# Side-chain swaps in a minibinder against an HTH arsR-type domain-containing protein

The target is an HTH arsR-type domain-containing protein from Actinomycetes.

Target sequence: MSETSLDRETVEEYARWFRALADPTRIRIMRFLSGRPEPVPVGEIVDHLRLNQSTVSHHLKILHTARFLTRRRAGASIRYAVNPRCVTEFPSAADILVGAPVHSCGEPESS

Starting binder sequence: SLLNPREKDFTLMIFKKLSAVIEVMEKYGIDAEALEEAKKIKQAFLESLSEEQMEQVIERLLNQ

Computed backbone of the complex, before any changes:
């Protein structure tokens, strides 16, 4: 087996990220939201995907827990947007080769 | 059914990064679990696109 310089914890972190996206519905959600400049109400996401609300809510929860999405409450309305730090910091081939940790996609905003 | 510019940019960015990551993992024999998950994402990515959307992405990729 080839030995690499990649840290096992870093590789497992990449795997957790990939598992959150390993679903065509979740990819469609990410793609749809990436095309929107403002947070989108759940009902509009449901209408776009033409799936039932419970299915869409399930996927949104997975994506939000993995920090691919941010969630905002506006009264009774819940809205989702792509987490911009996650999209811009998706790991590159160079990141993998040098064993760079997954960047702050999963971090709360901090200095 | 057609992708807008932001959706195309997102699609290209993910496709390029994911393909490069898989290539590196295969070449260097990196963690089989992570590689399998990355391949599942690539398959899910391809399944998420209609034929017209795939043509849009390919066209944009070739015109870069």
């Amino acid at each position: 087996m080839s030995e690499t310089s990649l840290d096992r914890e870093t590789v497992e972190e990449y795997a957790r990220w990939f598992r959150a996206l390993a679903d065509p519905t979740r990819i469609r959600i990410m793609r749809f939201l990436s095309g929107r400049p403002e947070p989108v109400p759940v009902g509009e996401i449901v209408d776009h995907l033409r799936l039932n609300q419970s299915t869409v809510s399930h996927h949104l929860k997975i994506l939000h827990t993995a920090r691919f999405l941010t969630r905002r409450r506006a009264g009774a309305s819940i809205r989702y947007a792509v987490n911009p730090r996650c999209v811009t910091e998706f790991p590159s081939a160079a990141d993998i080769l040098v064993g760079a940790p997954v960047h702050s996609c999963g971090e709360p905003e901090s200095s | 059914s057609l992708l807008n510019p932001r959706e195309k940019d997102f699609t290209l960015m993910i496709f390029k990064k994911l393909s490069a990551v898989i290539e590196v993992m295969e070449k260097y024999g990196i963690d089989a679990e992570a590689l399998e998950e990355a391949k599942k994402i690539k398959q899910a990515f391809l399944e998420s696109l209609s034929e017209e959307q795939m043509e849009q992405v390919i066209e944009r990729l070739l015109n870069q």

All structures and binding outcomes here are predicted by computation, and none is measured.

## p.Leu3Phe

The binder is altered by p.Leu3Phe, and its predicted grip is greatly loosened. Leu3, in the binder's opening loop, only grazes target Arg31, while the mutant cannot be placed reliably on the target. A rigid ring may be hard to accommodate here, but so faint a contact hardly explains the loss. The starting design remains the current lead.

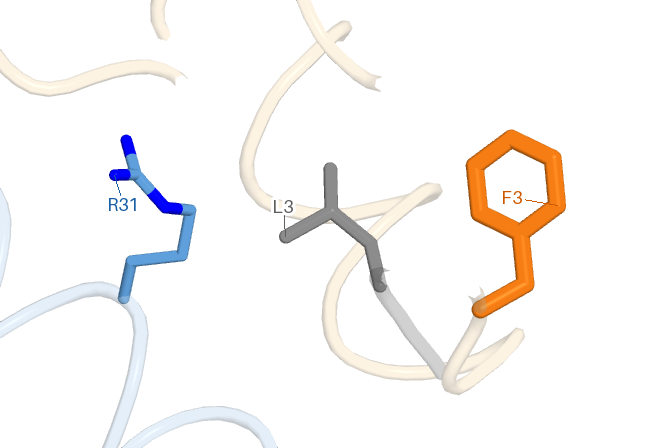
The p.Leu3Phe mutant is laid onto the earlier pose near target Arg31, with the old side chain gray, the new one orange and target residues blue. Only one of the repeated predictions is pictured each time, with dashes for its possible hydrogen bonds; some don't hold up in repeat predictions, and the text doesn't count them.

## p.Lys17Leu

The predicted effect of p.Lys17Leu on binding is unfavorable. Lys17, in binder helix 1, lies against target Phe90 and hydrogen-bonds to its backbone. Leucine is shorter and has no amino group on its side chain, so reach or polarity may matter, although the mutant's position is too uncertain to tell. Lys17 stays.

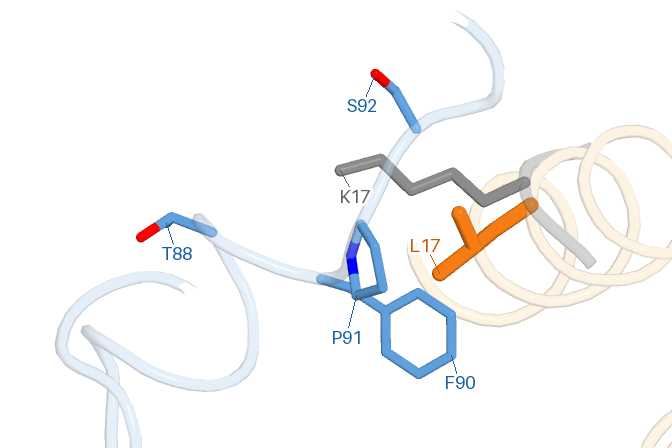
The p.Lys17Leu mutant is overlaid on the earlier pose beside target Thr88, Phe90, Pro91 and Ser92.

## p.Ile41Thr

Set against the current lead, p.Ile41Thr shows far superior predicted binding. Ile41, in binder helix 2, touches target Phe18, Leu21 and Ala22. Threonine keeps the Leu21 and Ala22 contacts and hydrogen-bonds to the Phe18 backbone, probably satisfying a polar group within an otherwise greasy patch.

Elsewhere, binder Leu18 gains contact with target Phe18, and binder Val21 with target Ser92. Binder Arg6 leaves target Pro37, and binder Lys17 loses its hydrogen bond. This mutant becomes the current lead.

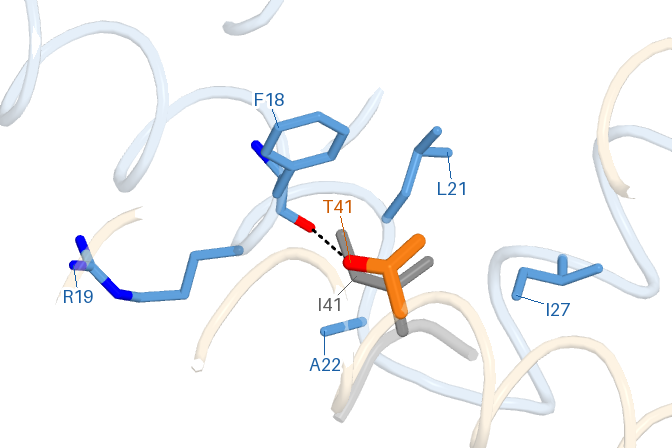
The p.Ile41Thr swap is shown with target Phe18, Arg19, Leu21, Ala22 and Ile27.

## p.Lys17His

With p.Lys17His, the modelled association seems to deteriorate sharply. In the current lead, Lys17 still rests on target Phe90, even without the hydrogen bond, whereas the mutant finds no dependable placement. Since leucine also fares worse, lysine's long, flexible, charged side chain may be what suits this site. The swap is dropped.

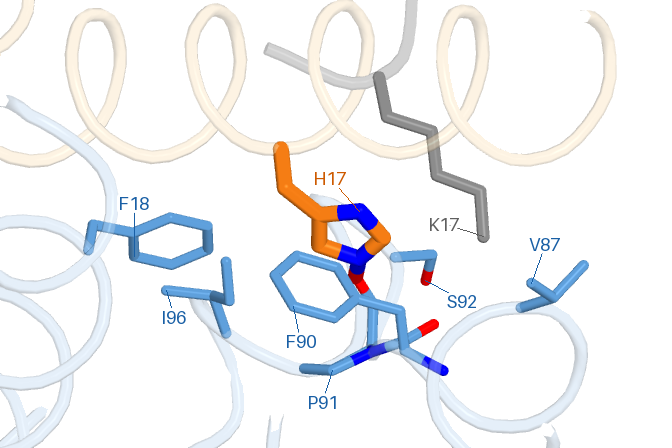
The p.Lys17His swap appears among target residues including Val87, Phe90 and Ser92.

## p.Met25Trp

For p.Met25Trp, the computed binding call is roughly neutral. Met25, in binder helix 1, only brushes target Phe18 and Ile96, while the larger indole meets both and reaches target Tyr14. Binder Lys17 regains its hydrogen bond, but binder Val21 loses target Ser92, and binder Glu33 and Glu37 lose target Ala15. The gains and losses may cancel, and Met25 stays.

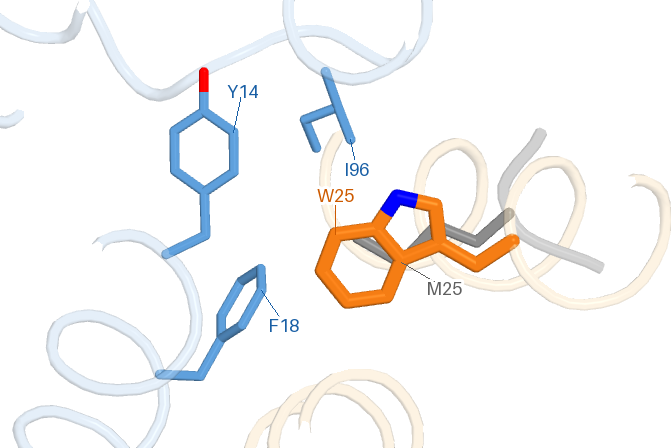
The p.Met25Trp swap is drawn with target Tyr14, Phe18 and Ile96.

## p.Ala34Tyr/p.Glu37Arg

Under p.Ala34Tyr/p.Glu37Arg, predicted binding is far worse. In binder helix 2, Ala34 sits lightly against target Val11, Tyr14, Ala15 and Phe18, while binder Glu37 touches target Ala15 and forms a salt bridge with target Arg19. The mutant has no trustworthy bound arrangement. Tyrosine may crowd the site and arginine may repel Arg19, but their effects cannot be separated. Neither is kept.

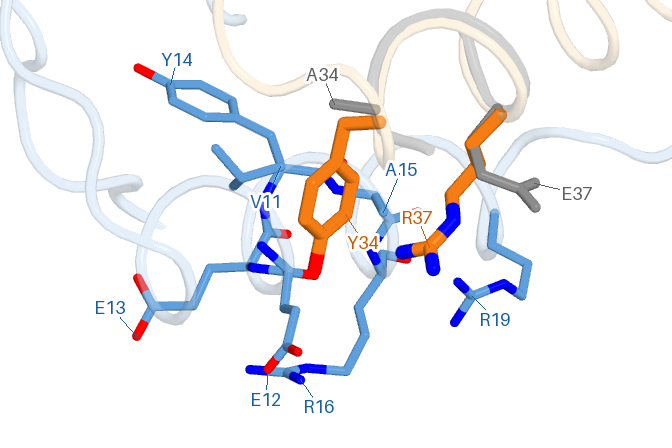
The p.Ala34Tyr/p.Glu37Arg mutant is laid onto the earlier pose near target Val11, Tyr14, Ala15 and Arg19.

## p.Ile30Asp

Altering the binder by p.Ile30Asp loosens its predicted grip considerably. Ile30, in the loop between binder helices 1 and 2, leans on target Leu6, whereas aspartate makes no lasting contact. Binder Glu33 also loses its salt bridge to target Arg19, and both it and binder Glu37 leave target Ala15.

Trading a hydrophobic contact for a carboxylate plausibly unsettles this end of the interface. Binder Lys17 recovers its hydrogen bond and binder Val24 reaches target Ile96, but these gains do not compensate. Ile30 stays.

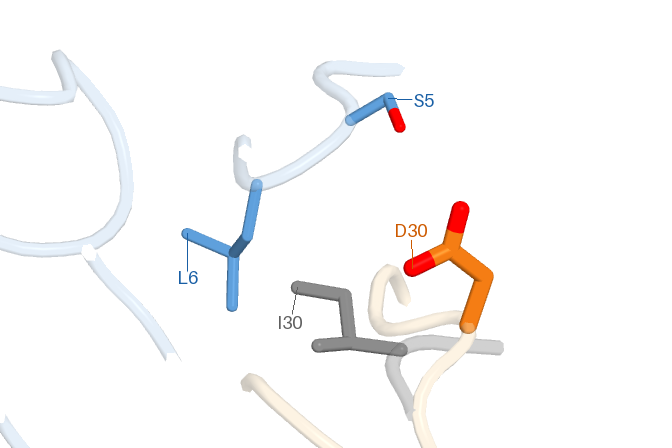
The p.Ile30Asp swap is shown near target Ser5 and Leu6, with the old binder laid onto the new pose.

## p.Ile14Gln/p.Ala44Glu

The expected effect of p.Ile14Gln/p.Ala44Glu on binding is strongly unfavorable. Ile14 in binder helix 1 meets target Phe90, and Ala44 in binder helix 2 nestles against target Ala22, Asp23 and Pro24. The mutant's placement is unresolved. Glutamine may weaken a hydrophobic contact, while glutamate brings bulk and like charge near Asp23. Either could be responsible, and both are dropped.

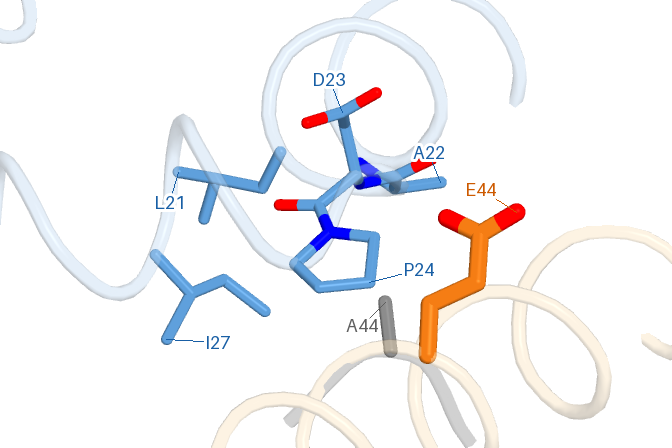
The p.Ala44Glu swap is overlaid on the earlier pose beside target Ala22, Asp23 and Pro24.

## p.Glu7Asp

Compared with the current lead, p.Glu7Asp is far inferior in predicted binding. Glu7, in binder helix 1, lies along target Arg31, and no convincing complex emerges after the swap. Aspartate keeps the charge but is one methylene shorter and less favorable in a helix, so reach or helix stability may be the issue. Glu7 stays.

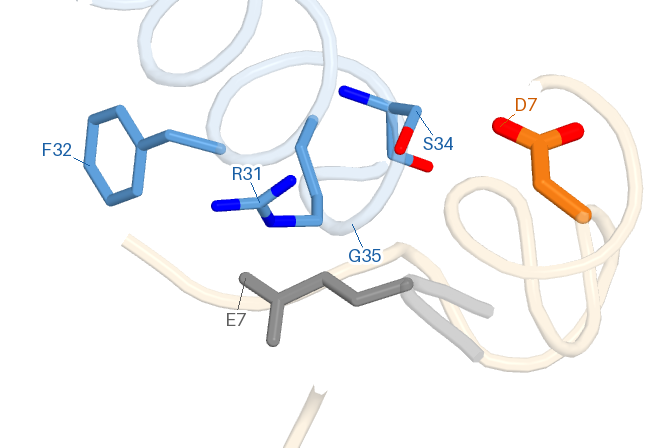
The p.Glu7Asp mutant is laid onto the earlier pose near target Arg31, Phe32, Ser34 and Gly35.

## p.Phe10Tyr

With p.Phe10Tyr, the computed association seems to deteriorate severely. Phe10, in binder helix 1, fits against target Met30, Arg31 and Ser34, while the mutant's contacts cannot be assigned with confidence. Tyrosine adds only a hydroxyl, which suggests that the site poorly tolerates extra length or polarity at the ring's tip. The current lead is unchanged.

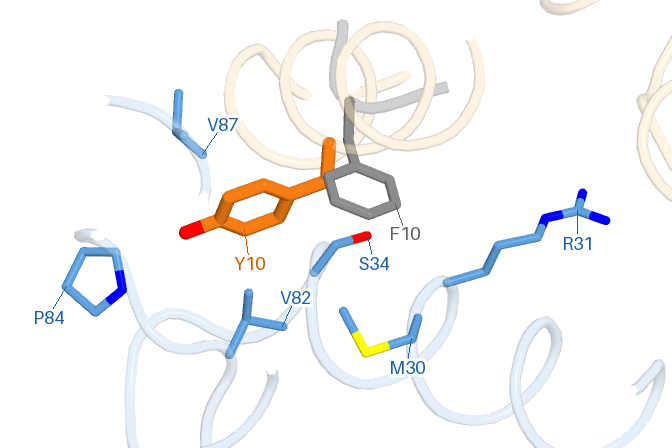
The p.Phe10Tyr swap appears with target residues including Met30, Arg31, Ser34 and Val87.

## p.Tyr28Lys

The predicted binding call for p.Tyr28Lys is favorable. Tyr28, at the end of binder helix 1, contacts target Leu97. Lysine preserves that contact and adds a hydrogen bond to the Leu97 backbone, while binder Val24 gains target Ile96. A flexible chain may let this end of the helix settle more snugly. The mutant becomes the current lead, carrying Thr41 and Lys28.

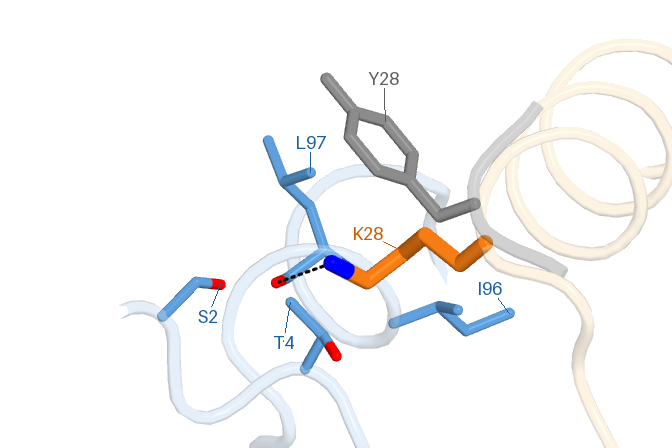
The p.Tyr28Lys swap is drawn with target Ser2, Thr4, Ile96 and Leu97.

## p.Gln53Asp

Under p.Gln53Asp, modelled binding is worse. Gln53, in binder helix 3, just skims target Arg31, and aspartate holds no stable contact despite its complementary charge. A nearby arginine thus does not guarantee a salt bridge, although this small contact change leaves the loss largely unexplained. Gln53 stays.

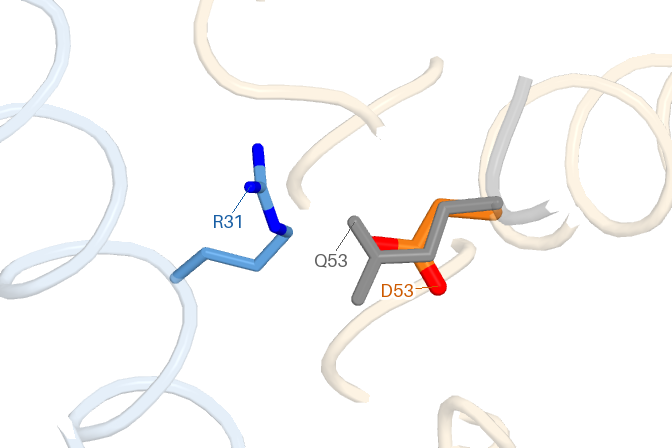
The p.Gln53Asp swap is shown with target Arg31.

## p.Ala20Gly

The binder is altered by p.Ala20Gly, and its predicted grip stays about as it was. Either residue at this helix 1 position makes only glancing contact with target Ala93, so the methyl group probably contributes little. Binder Lys28 loses its packing against target Leu97 without evident cost. The swap is not carried forward.

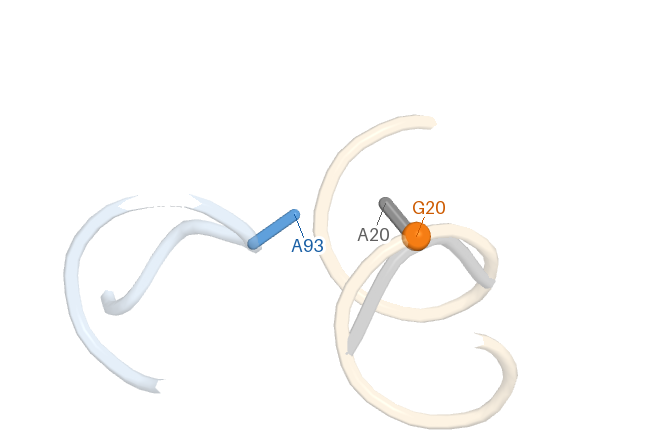
The p.Ala20Gly swap appears beside target Ala93.

## p.Arg6Lys/p.Phe10Tyr

The computed effect of p.Arg6Lys/p.Phe10Tyr on binding is highly unfavorable. In binder helix 1, Arg6 touches target Gly35, whereas Lys6 has no persistent partner. Binder Tyr10 retains target Met30 and Ser34 but loses Arg31, and binder Lys28 no longer rests on target Leu97. Tyrosine alone is already very damaging in the previous lead, so it may suffice here, leaving the cost of Lys6 unknown. Neither is kept.

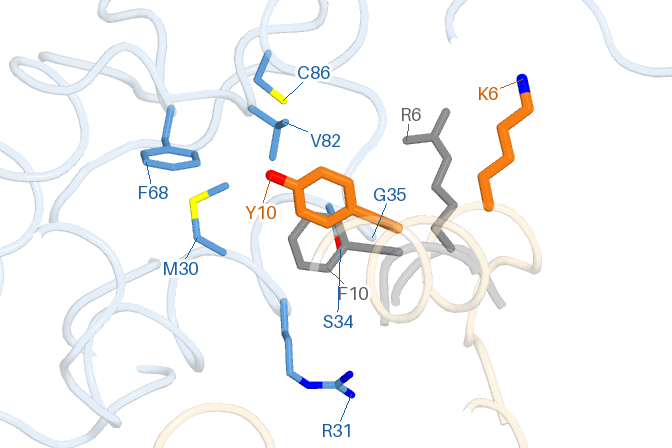
The p.Arg6Lys/p.Phe10Tyr swaps are drawn with target residues including Met30, Arg31, Ser34 and Gly35.

## p.Leu35Asn/p.Phe45Leu

Set against the current lead, p.Leu35Asn/p.Phe45Leu has superior predicted binding. Both positions lie in binder helix 2. Position 35 has no regular target partner before or after, and Leu45 touches target Ile27 as Phe45 does. Binder Lys17 regains its hydrogen bond to the target Phe90 backbone.

A subtle repacking may help, but the local contacts do not explain the gain, and neither swap can take the credit alone. Both join Thr41 and Lys28 in the current lead.

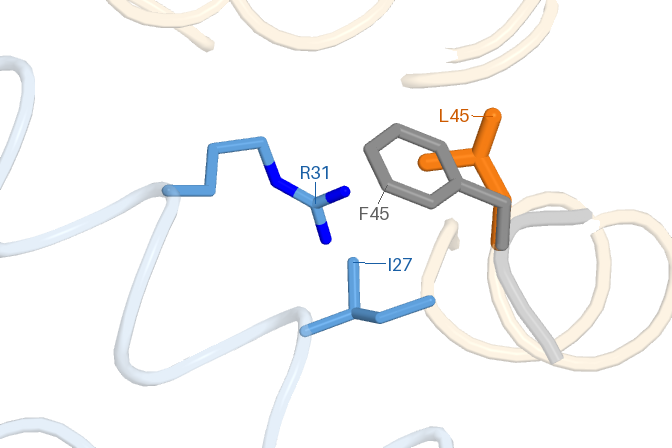
The p.Phe45Leu swap is shown with target Ile27 and Arg31.

## p.Lys28Arg

With p.Lys28Arg, the predicted association seems to hold. In the current lead, Lys28 lies against target Leu97, now without the hydrogen bond, and arginine touches that residue only faintly. Their similar performance suggests that a flexible, positively charged side chain matters more here than one exact contact. Lys28 stays.

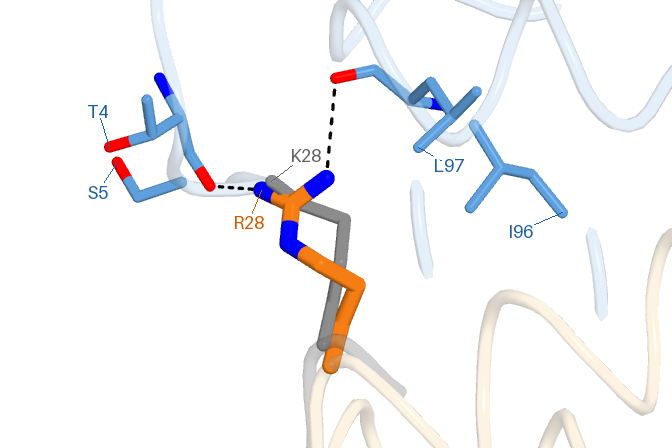
The p.Lys28Arg swap appears with target Thr4, Ser5, Ile96 and Leu97.

## p.Thr41Asp

For p.Thr41Asp, the modelled binding call is strongly unfavorable. Binder Thr41 hydrogen-bonds to the target Phe18 backbone and touches target Leu21 and Ala22, while the mutant lacks a credible bound position. Charged aspartate cannot donate a side-chain hydrogen bond and is costly to bury. Since even isoleucine is accommodated here, charge is a likely problem. Thr41 stays.

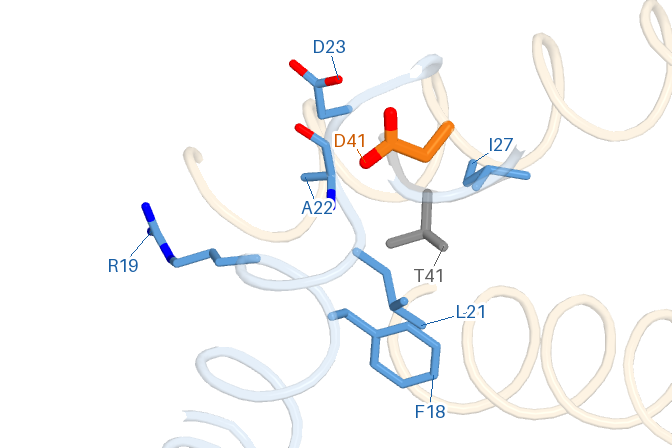
The p.Thr41Asp swap is drawn among target residues including Phe18, Leu21, Ala22 and Asp23.

## p.Ala38Ile/p.Lys40Met

Under p.Ala38Ile/p.Lys40Met, binding is predicted to be worse. In binder helix 2, position 38 meets target Phe18 and position 40 grazes target Ala22, both before and after. Binder Thr41 gains packing against target Phe18, but binder Leu18 loses target Phe90, and binder Glu33 loses its salt bridge to target Arg19. Extra bulk at 38 may shift the helix, though neither swap is tested alone. Both are dropped.

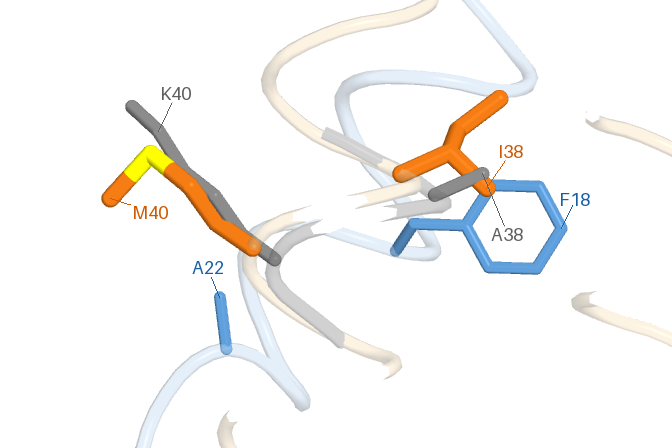
The p.Ala38Ile/p.Lys40Met swaps are shown with target Phe18 and Ala22.

## What this target wants from a binder

The best design overall carries p.Tyr28Lys/p.Leu35Asn/p.Ile41Thr/p.Phe45Leu, and its predicted binding is far better than that of the starting design.

Final binder sequence: SLLNPREKDFTLMIFKKLSAVIEVMEKKGIDAEANEEAKKTKQALLESLSEEQMEQVIERLLNQ

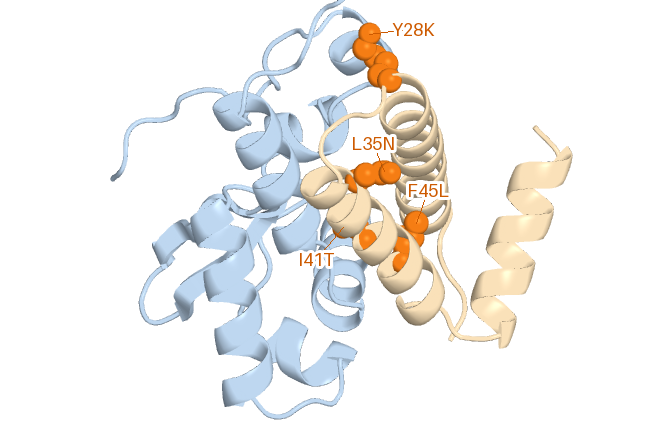
The whole final complex is shown with the target pale blue, the binder pale orange and the side chains that differ from the start as orange spheres.

The predictions favor a largely hydrophobic face on binder helix 1. Its Phe10 meets target Met30, Arg31 and Ser34, its Ile14 and Leu18 meet target Phe90, and its Val21, Val24 and Met25 gather around target Ile96. Long, charged binder side chains complete this face: glutamate at 7, lysine at 17, and lysine or arginine at 28.

Further along the binder, they favor hydrophobic Ile30 against target Leu6, and Glu33 and Glu37 paired with target Arg19. The clearest gain comes from threonine at 41, which combines nonpolar contact with a hydrogen bond to the target backbone. Asn35 and Leu45 are favored as a pair. Alanine appears suitable at binder positions 34, 38 and 44, although that evidence comes only from double mutants.

The predictions argue against aspartate at binder positions 7, 30, 41 and 53, phenylalanine at 3, tyrosine at 10, and leucine or histidine at 17. Enlarging a side chain to add contact, as with tryptophan at 25, need not improve predicted binding.